# An antibody Fv against a bacterial HMA domain

Our target is an HMA domain-containing protein from a Pseudomonadota bacterium. The site spans helices and strands and is rich in charged side chains.

Here is the target: MRAVVIAISGMNNAAVARSVRSALELIRGVQDVEVRPQSAEAHVRFDPELVDDWQLCRAVQAVGCRGELRT

And here is our starting Fv: VH: EVQLVESGGGLVQPGGSLRLSCAASGFTINNYRMHWVRQAPGKGLEWVASINAVFGLTSYADSVKGRFTISADTSKNTAYLQMNSLRAEDTAVYYCARLRRGGGGGGGGGYPFDYWGQGTLVTVSS VL: DIQMTQSPSSLSASVGDRVTITCRASQSIDDYLAWYQQKPGKAPKLLIYSDTYLQSGVPSRFSGSRSGTDFTLTISSLQPEDFATYYCQQTDLTEHITFGQGTKVEIK

This is the structural model for those sequences.
């Protein structure tokens, strides 16, 4: 298991935050998602054998937001 | 066989401190968000605090921010609530609750509390 | 903050009656609502999640429905064991968890 933090631009209301959470949760290999609108972040735990971190950022982009990995 | 057992409640004077424990069995707390919810005598339910131990993320109700600290010891499968600067209005039964996972495969509808302990009473009185 | 306004605060009904309890969210929460039953001296018990889904082991006389931000718990035929207090809870994002104030159901 691996965990990352994705900084998210454009997550400006609860409906968008719910869409981000749902898009990440639906990815095969994602085990846990915590979206924190107040800090504009998503925390994601996933199986790196099934999904990689850029695929997570693309899911955020598909919702209409911009995601950048934090290290 | 999921069980949550709270302990550590008791009588304490205003300004005092207590630490509550929530021992979990039948699941690993590292895989769930754990919460404390309180109920003052004759009153409704009030959410207090939450922890996601994997991410080290916590959240607090405004009424307890700066006074209460939620933590977890995953090696003991136990969540804690450290309560400092206690006030009379903190008198309540304190429940530990587990947040249901959203489920892999798209179970919608948020994350309700699917398992609760039986609670531990905290009385703050002179 | 999302406020959950629950009504009525109490009601009395006879065994066999249809009982409805309402909960209004102060803003949209989609179907992210749960209902709990609490008997005196006991912890709350989850009845319904995602607005309409029955938790395992909950009798089919319990149902949930929604119109916009108004949510309803219905007990189709009240039984003696349904004497309890019922709470709604928005289950949206974890940073703002709120409950309704509760509805006490008394059986005559």
């Amino acid at each position: 298991m691996r965990a990352v933090v994705i900084a998210i631009s454009g997550m400006n209301n609860a409906a968008v935050a719910r869409s981000v959470r749902s898009a990440l949760e639906l990815i095969r290999g994602v085990q846990d998602v915590e979206v924190r609108p107040q800090s504009a972040e998503a925390h994601v735990r996933f199986d790196p054998e099934l999904v990689d971190d850029w695929q997570l950022c693309r899911a955020v982009q598909a919702v209409g937001c911009r995601g950048e990995l934090r290290t | 066989e999921v069980q949550l057992v709270e302990s550590g409640g008791g009588l304490v004077q205003p300004g005092g401190s207590l630490r509550l424990s929530c021992a979990a069995s039948g699941f690993t707390i590292n895989n769930y968000r754990m919460h404390w919810v309180r109920q003052a005598p004759g009153k409704g339910l009030e959410w207090v605090a939450s922890i996601n131990a994997v991410f080290g993320l916590t959240s607090y109700a405004d009424s307890v921010k700066g006074r209460f600290t939620i933590s977890a010891d995953t090696s003991k499968n136990t969540a804690y609530l450290q309560m400092n600067s206690l006030r009379a209005e903190d008198t309540a039964v304190y429940y530990c609750a587990r947040l249901r996972r959203g489920g892999g495969g798209g179970g919608g509808g948020g994350y309700p509390f699917d398992y609760w302990g039986q609670g531990t009473l905290v009385t703050v009185s002179s | 903050d999302i406020q959950m306004t629950q009504s009525p605060s109490s009601l009395s009904a006879s065994v066999g009656d249809r009982v409805t309890i309402t909960c209004r969210a102060s803003q949209s929460i989609d179907d992210y609502l749960a209902w709990y039953q609490q008997k005196p001296g006991k912890a709350p018990k989850l009845l319904i999640y995602s607005d309409t889904y029955l938790q395992s082991g909950v009798p089919s006389r319990f149902s949930g429905s929604r119109s916009g931000t108004d949510f309803t718990l219905t007990i189709s035929s009240l039984q003696p064991e349904d004497f309890a207090t019922y709470y709604c809870q928005q289950t949206d994002l974890t940073e703002h968890i709120t409950f309704g104030q509760g509805t006490k159901v008394e059986i005559k």

Numbering runs sequentially along each chain. The structures and binding effects are all model predictions, so experiments might tell a different story.

At the outset, the VH loops CDR-H1 and CDR-H2 meet the target's strands around Asp32, Glu34, Arg36, His43 and Arg45. On the helical side, VL meets target Arg18, while CDR-H3 reaches target Arg21 and Glu25. Each mutant is made from, and compared with, the best design so far, which we call the parent sequence.

## VH L57P

What VH L57P does to predicted binding is reduce it sharply. In the parent sequence, this CDR-H2 leucine rests against target Glu34, Arg36 and His43. The mutant has no reliably modelled pose. Proline shortens the side chain's reach and constrains the backbone, and either could matter.

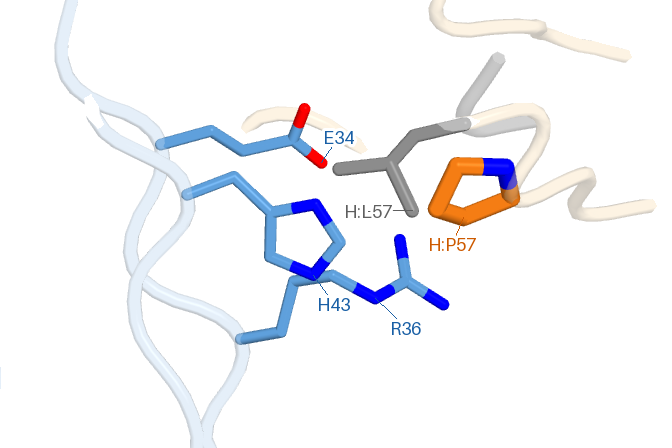
VH L57P, with the old side chain in gray, the new one in orange, and target Glu34, Arg36 and His43 in blue. In every panel, a dashed line is a polar contact in that particular model; the text goes by what most predictions agree on, which may be fewer bonds.

## VH L57D

We change the binder by VH L57D, and the predicted outcome is a steep decline in binding. Aspartate might pair with target Arg36, but no convincing complex emerges. Plausibly it sacrifices leucine's nonpolar surface while bringing negative charge beside target Glu34.

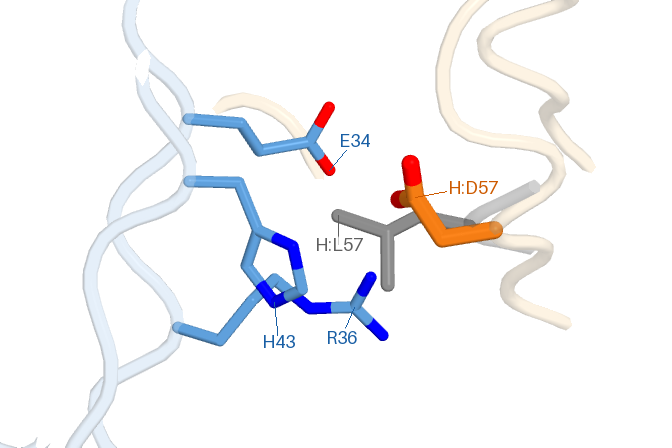
VH L57D laid onto the parent's pose, with target Glu34, Arg36 and His43.

## VH L57F

The modelled grip of the VH L57F mutant loosens greatly. Its placement is uncertain, so we cannot say what replaces leucine's contacts. Phenylalanine is also nonpolar, which suggests that shape matters here too.

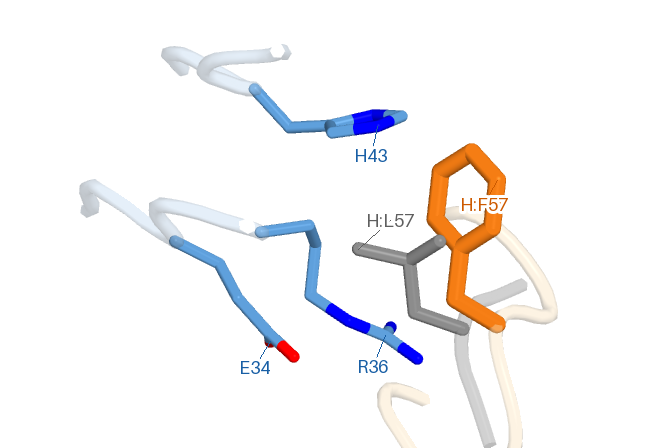
VH L57F laid onto the parent's pose, with target Glu34, Arg36 and His43.

## VH F55R

Incorporating VH F55R is expected to reduce affinity severely. This CDR-H2 phenylalanine lies across target Asp32, Glu34, His43, Val44 and Arg45. Arginine could complement the acids, yet the mutant finds no dependable pose. Losing a broad nonpolar ring against the strands is a likely cause.

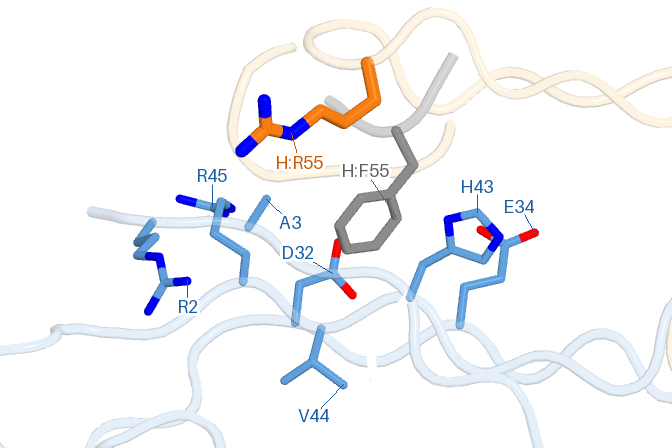
VH F55R laid onto the parent's pose, with target Arg2, Ala3, Asp32, Glu34, His43, Val44 and Arg45.

## VH L57H

VH L57H likely makes the Fv a far looser binder. Leucine's fit against target Glu34, Arg36 and His43 gives way to an uncertain arrangement. A flat, polar ring may poorly replace a branched aliphatic side chain.

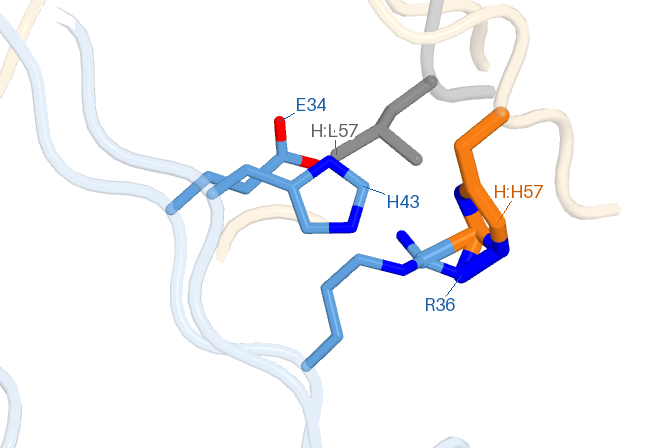
VH L57H beside target Glu34, Arg36 and His43.

## VH F55H

We evaluate VH F55H, which badly hurts predicted binding. Histidine keeps a ring where phenylalanine covers the target's strands, but the complex cannot be modelled with confidence. As with arginine, the replacement may be too polar for this patch.

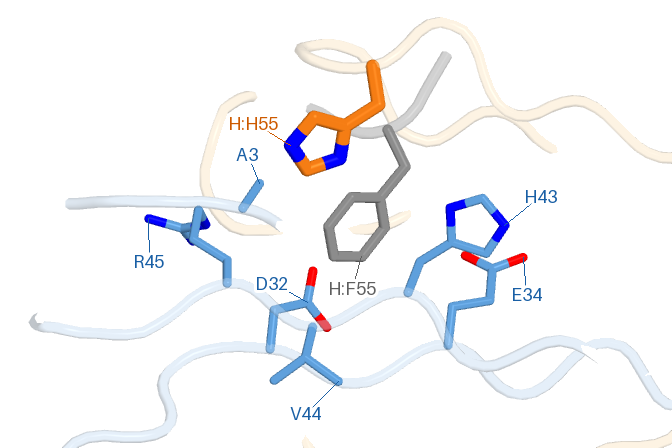
VH F55H laid onto the parent's pose, with target Ala3, Asp32, Glu34, His43, Val44 and Arg45.

## VH L57Y

What VH L57Y does to computed binding is weaken it greatly, leaving no trustworthy pose. Taken together, the replacements suggest that the space by target Glu34, Arg36 and His43 suits leucine's particular size, shape and nonpolar character.

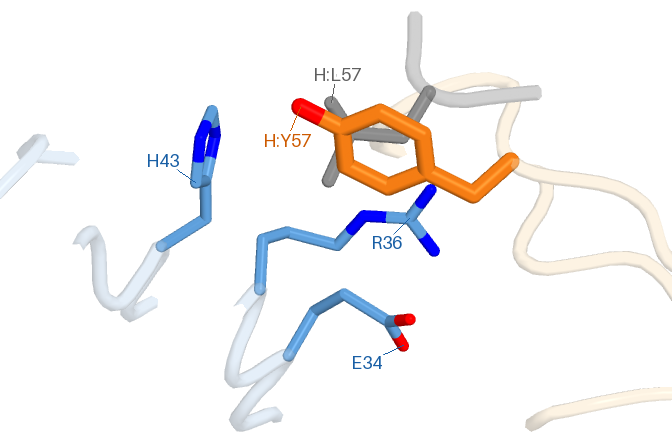
VH L57Y beside target Glu34, Arg36 and His43.

## VL T94V

We make the mutation VL T94V, and the outcome is a large decline in predicted binding. This CDR-L3 threonine only grazes target Glu34, yet the similarly sized valine leaves the Fv without a settled placement. Perhaps the hydroxyl matters, but that faint contact does not explain the loss.

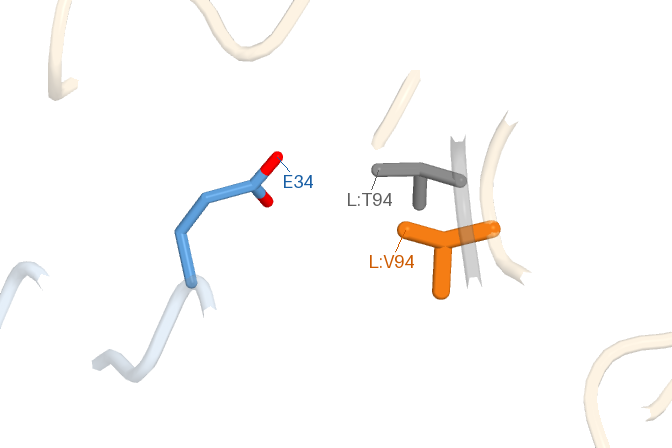
VL T94V beside target Glu34.

## VH R33W

The predicted grip of the VH R33W mutant loosens drastically. This CDR-H1 arginine forms salt bridges with target Asp32 and Glu34 and a hydrogen bond to the backbone of target Val33. Tryptophan yields no credible pose, probably because a bulky, neutral ring cannot satisfy that acidic patch.

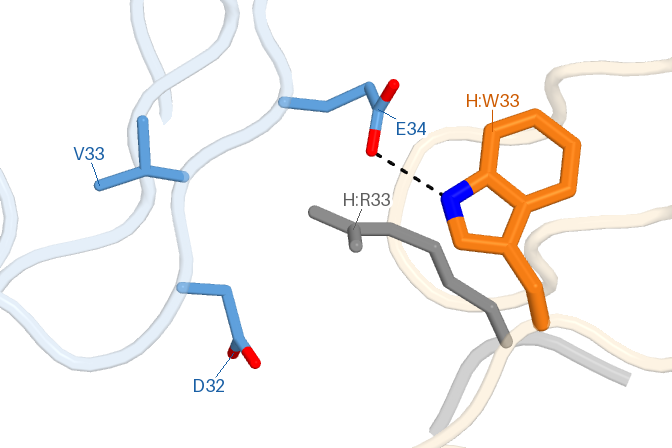
VH R33W beside target Asp32, Val33 and Glu34.

## VH N30H

Incorporating VH N30H is predicted to leave affinity about the same. Neither residue makes lasting contact with the target from this CDR-H1 position. The starting design remains our parent sequence.

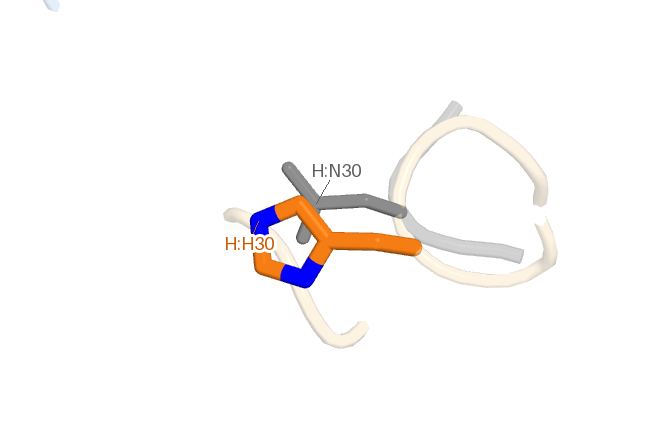
VH N30H, with no target residue close enough to draw.

## VH G103A

VH G103A likely makes the Fv a tighter binder, and we carry it forward. Neither residue steadily touches the target from this spot in CDR-H3. Elsewhere, VH Tyr111 loses its contacts with target Arg21 and Glu25, and VL Asp30 loses its salt bridge to target Arg18. The contacts therefore do not explain the gain, though alanine might usefully restrain this glycine-rich loop.

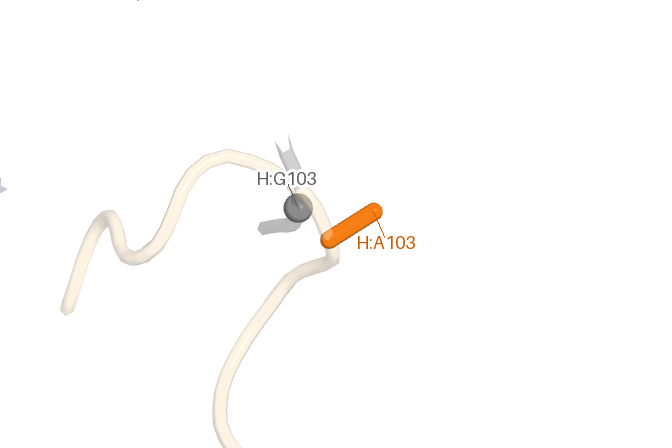
VH G103A, with no target residue close enough to draw.

## VH L99A

We evaluate VH L99A, which helps predicted binding and joins G103A in the parent sequence. This CDR-H3 position has no persistent target contact before or after. However, VH Asn31 gains a hydrogen bond to target Arg45, and VH Tyr111 again leans on target Arg21 and hydrogen-bonds to Glu25. The smaller side chain may let the neighbouring loops settle differently.

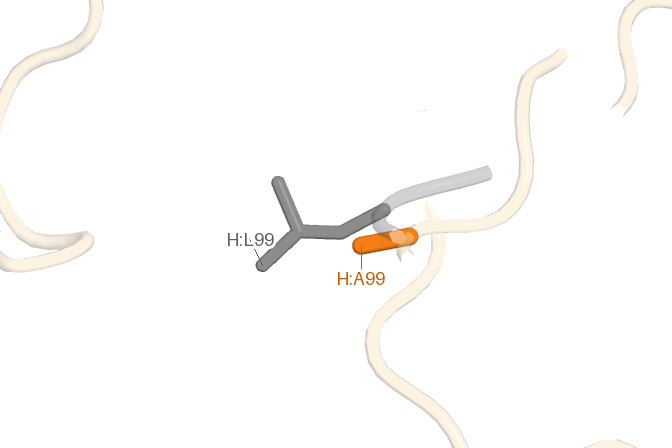
VH L99A, with no target residue close enough to draw.

## VL E95S

What VL E95S does to modelled binding is reduce it, so glutamate stays. In the parent sequence, this CDR-L3 residue lies against target Arg36 and Gln38, whereas serine holds no stable contact.

The effects spread. VL Asp92 loses its packing against target Arg18 and its salt bridge to Arg21, and VL Thr94 loses a hydrogen bond to target Glu34. VL Tyr32, Leu93 and Thr94 gain packing against target Arg21, Ala17 and Ala14, respectively, but apparently this does not compensate. A long acidic side chain may better suit this arginine-rich surface.

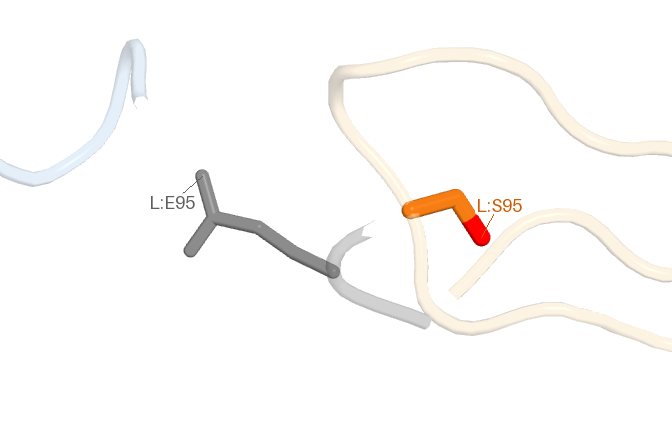
VL E95S, with the parent laid onto the mutant's pose and no target residue close enough to draw.

## VH N30S

We change the binder by VH N30S, and the predicted outcome is improved binding, so serine enters the parent sequence. Like asparagine and histidine here, it has no sustained contact with the target. The contacts cannot tell us why it helps when histidine makes little difference.

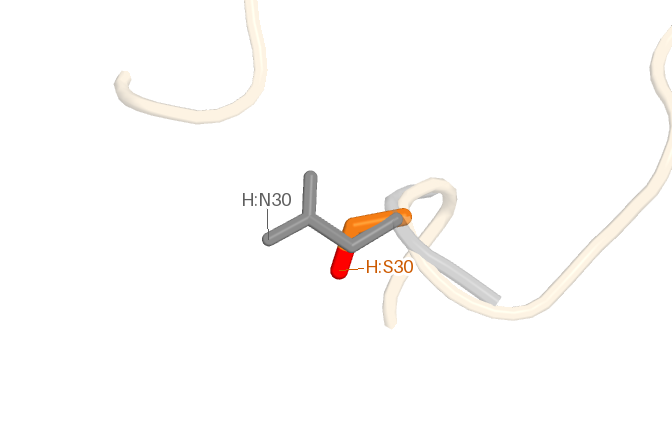
VH N30S, with no target residue close enough to draw.

## VH R101K

The computed grip of the VH R101K mutant neither tightens nor loosens appreciably. This CDR-H3 arginine forms a salt bridge with target Asp32 and a hydrogen bond to the backbone of Gln31, while sitting near the target's positive Arg45. Lysine loses the hydrogen bond but keeps both charge interactions, suggesting that the bond contributes little. Arginine stays.

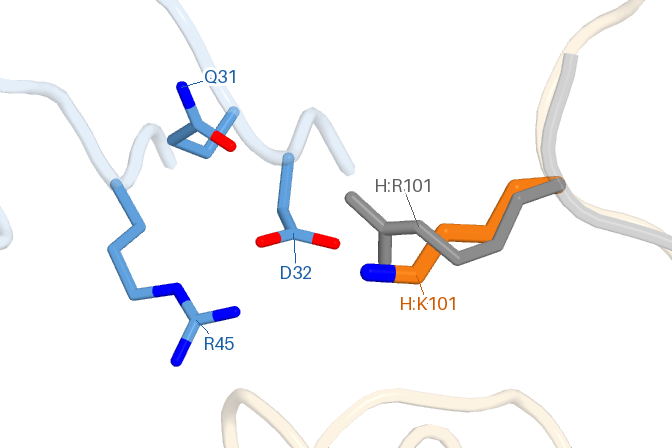
VH R101K beside target Gln31, Asp32 and Arg45.

## VL D51T

Incorporating VL D51T is expected to leave affinity essentially unaltered. Neither side chain consistently reaches the target from CDR-L2, which may be why removing the charge matters little. We keep the parent sequence.

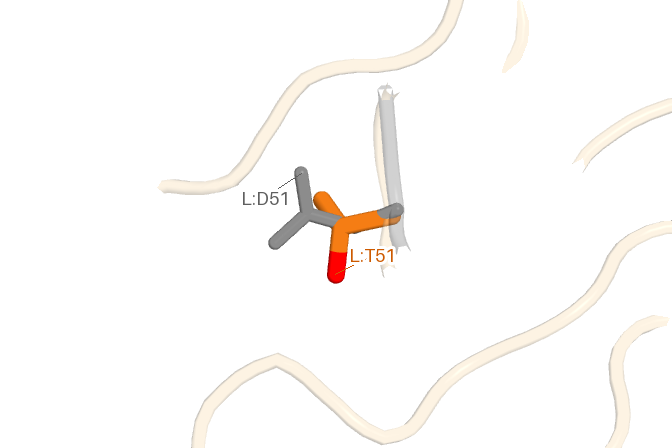
VL D51T, with no target residue close enough to draw.

## VH N30S/L99A/G103A

Our best design carries VH N30S/L99A/G103A. Its interface is modelled with confidence, and it is predicted to bind far better than the starting Fv.

Here is its sequence: VH: EVQLVESGGGLVQPGGSLRLSCAASGFTISNYRMHWVRQAPGKGLEWVASINAVFGLTSYADSVKGRFTISADTSKNTAYLQMNSLRAEDTAVYYCARARRGAGGGGGGGYPFDYWGQGTLVTVSS VL: DIQMTQSPSSLSASVGDRVTITCRASQSIDDYLAWYQQKPGKAPKLLIYSDTYLQSGVPSRFSGSRSGTDFTLTISSLQPEDFATYYCQQTDLTEHITFGQGTKVEIK

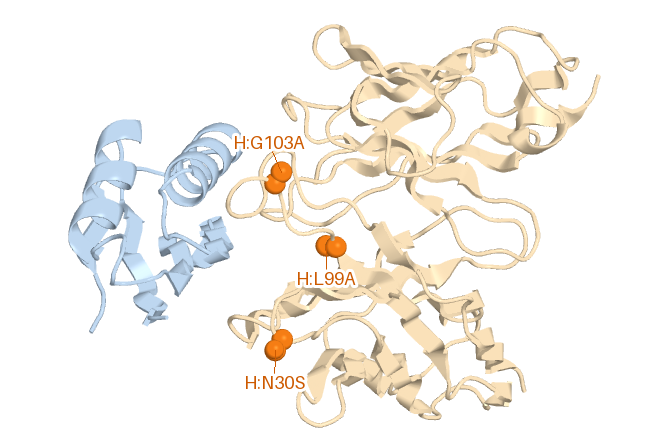
The whole final complex, with the target in pale blue, the binder in pale orange, and the side chains of VH N30S/L99A/G103A as orange spheres.

So what does this target want? Against its strands, the predictions favor a nonpolar aromatic ring at VH Phe55 and a branched aliphatic side chain at VH Leu57. They favor positive charge facing target Asp32 and Glu34, supplied by VH Arg33 and by either arginine or lysine at VH position 101.

On the helical side, the final model meets target Arg18 and Arg21 with acids and tyrosines: VL Asp30, Asp92 and Tyr32, along with VH Tyr111, although no mutant tests these directly. In CDR-L3, the predictions favor keeping VL Thr94 and Glu95, even though the glutamate is not among the final model's contacts.

The predicted gains all come from small residues without steady target contact: serine at VH position 30 and alanine at VH positions 99 and 103. What the predictions tell us to avoid is proline, aspartate or an aromatic ring in place of VH Leu57, arginine or histidine for VH Phe55, tryptophan for VH Arg33, valine for VL Thr94, and serine for VL Glu95.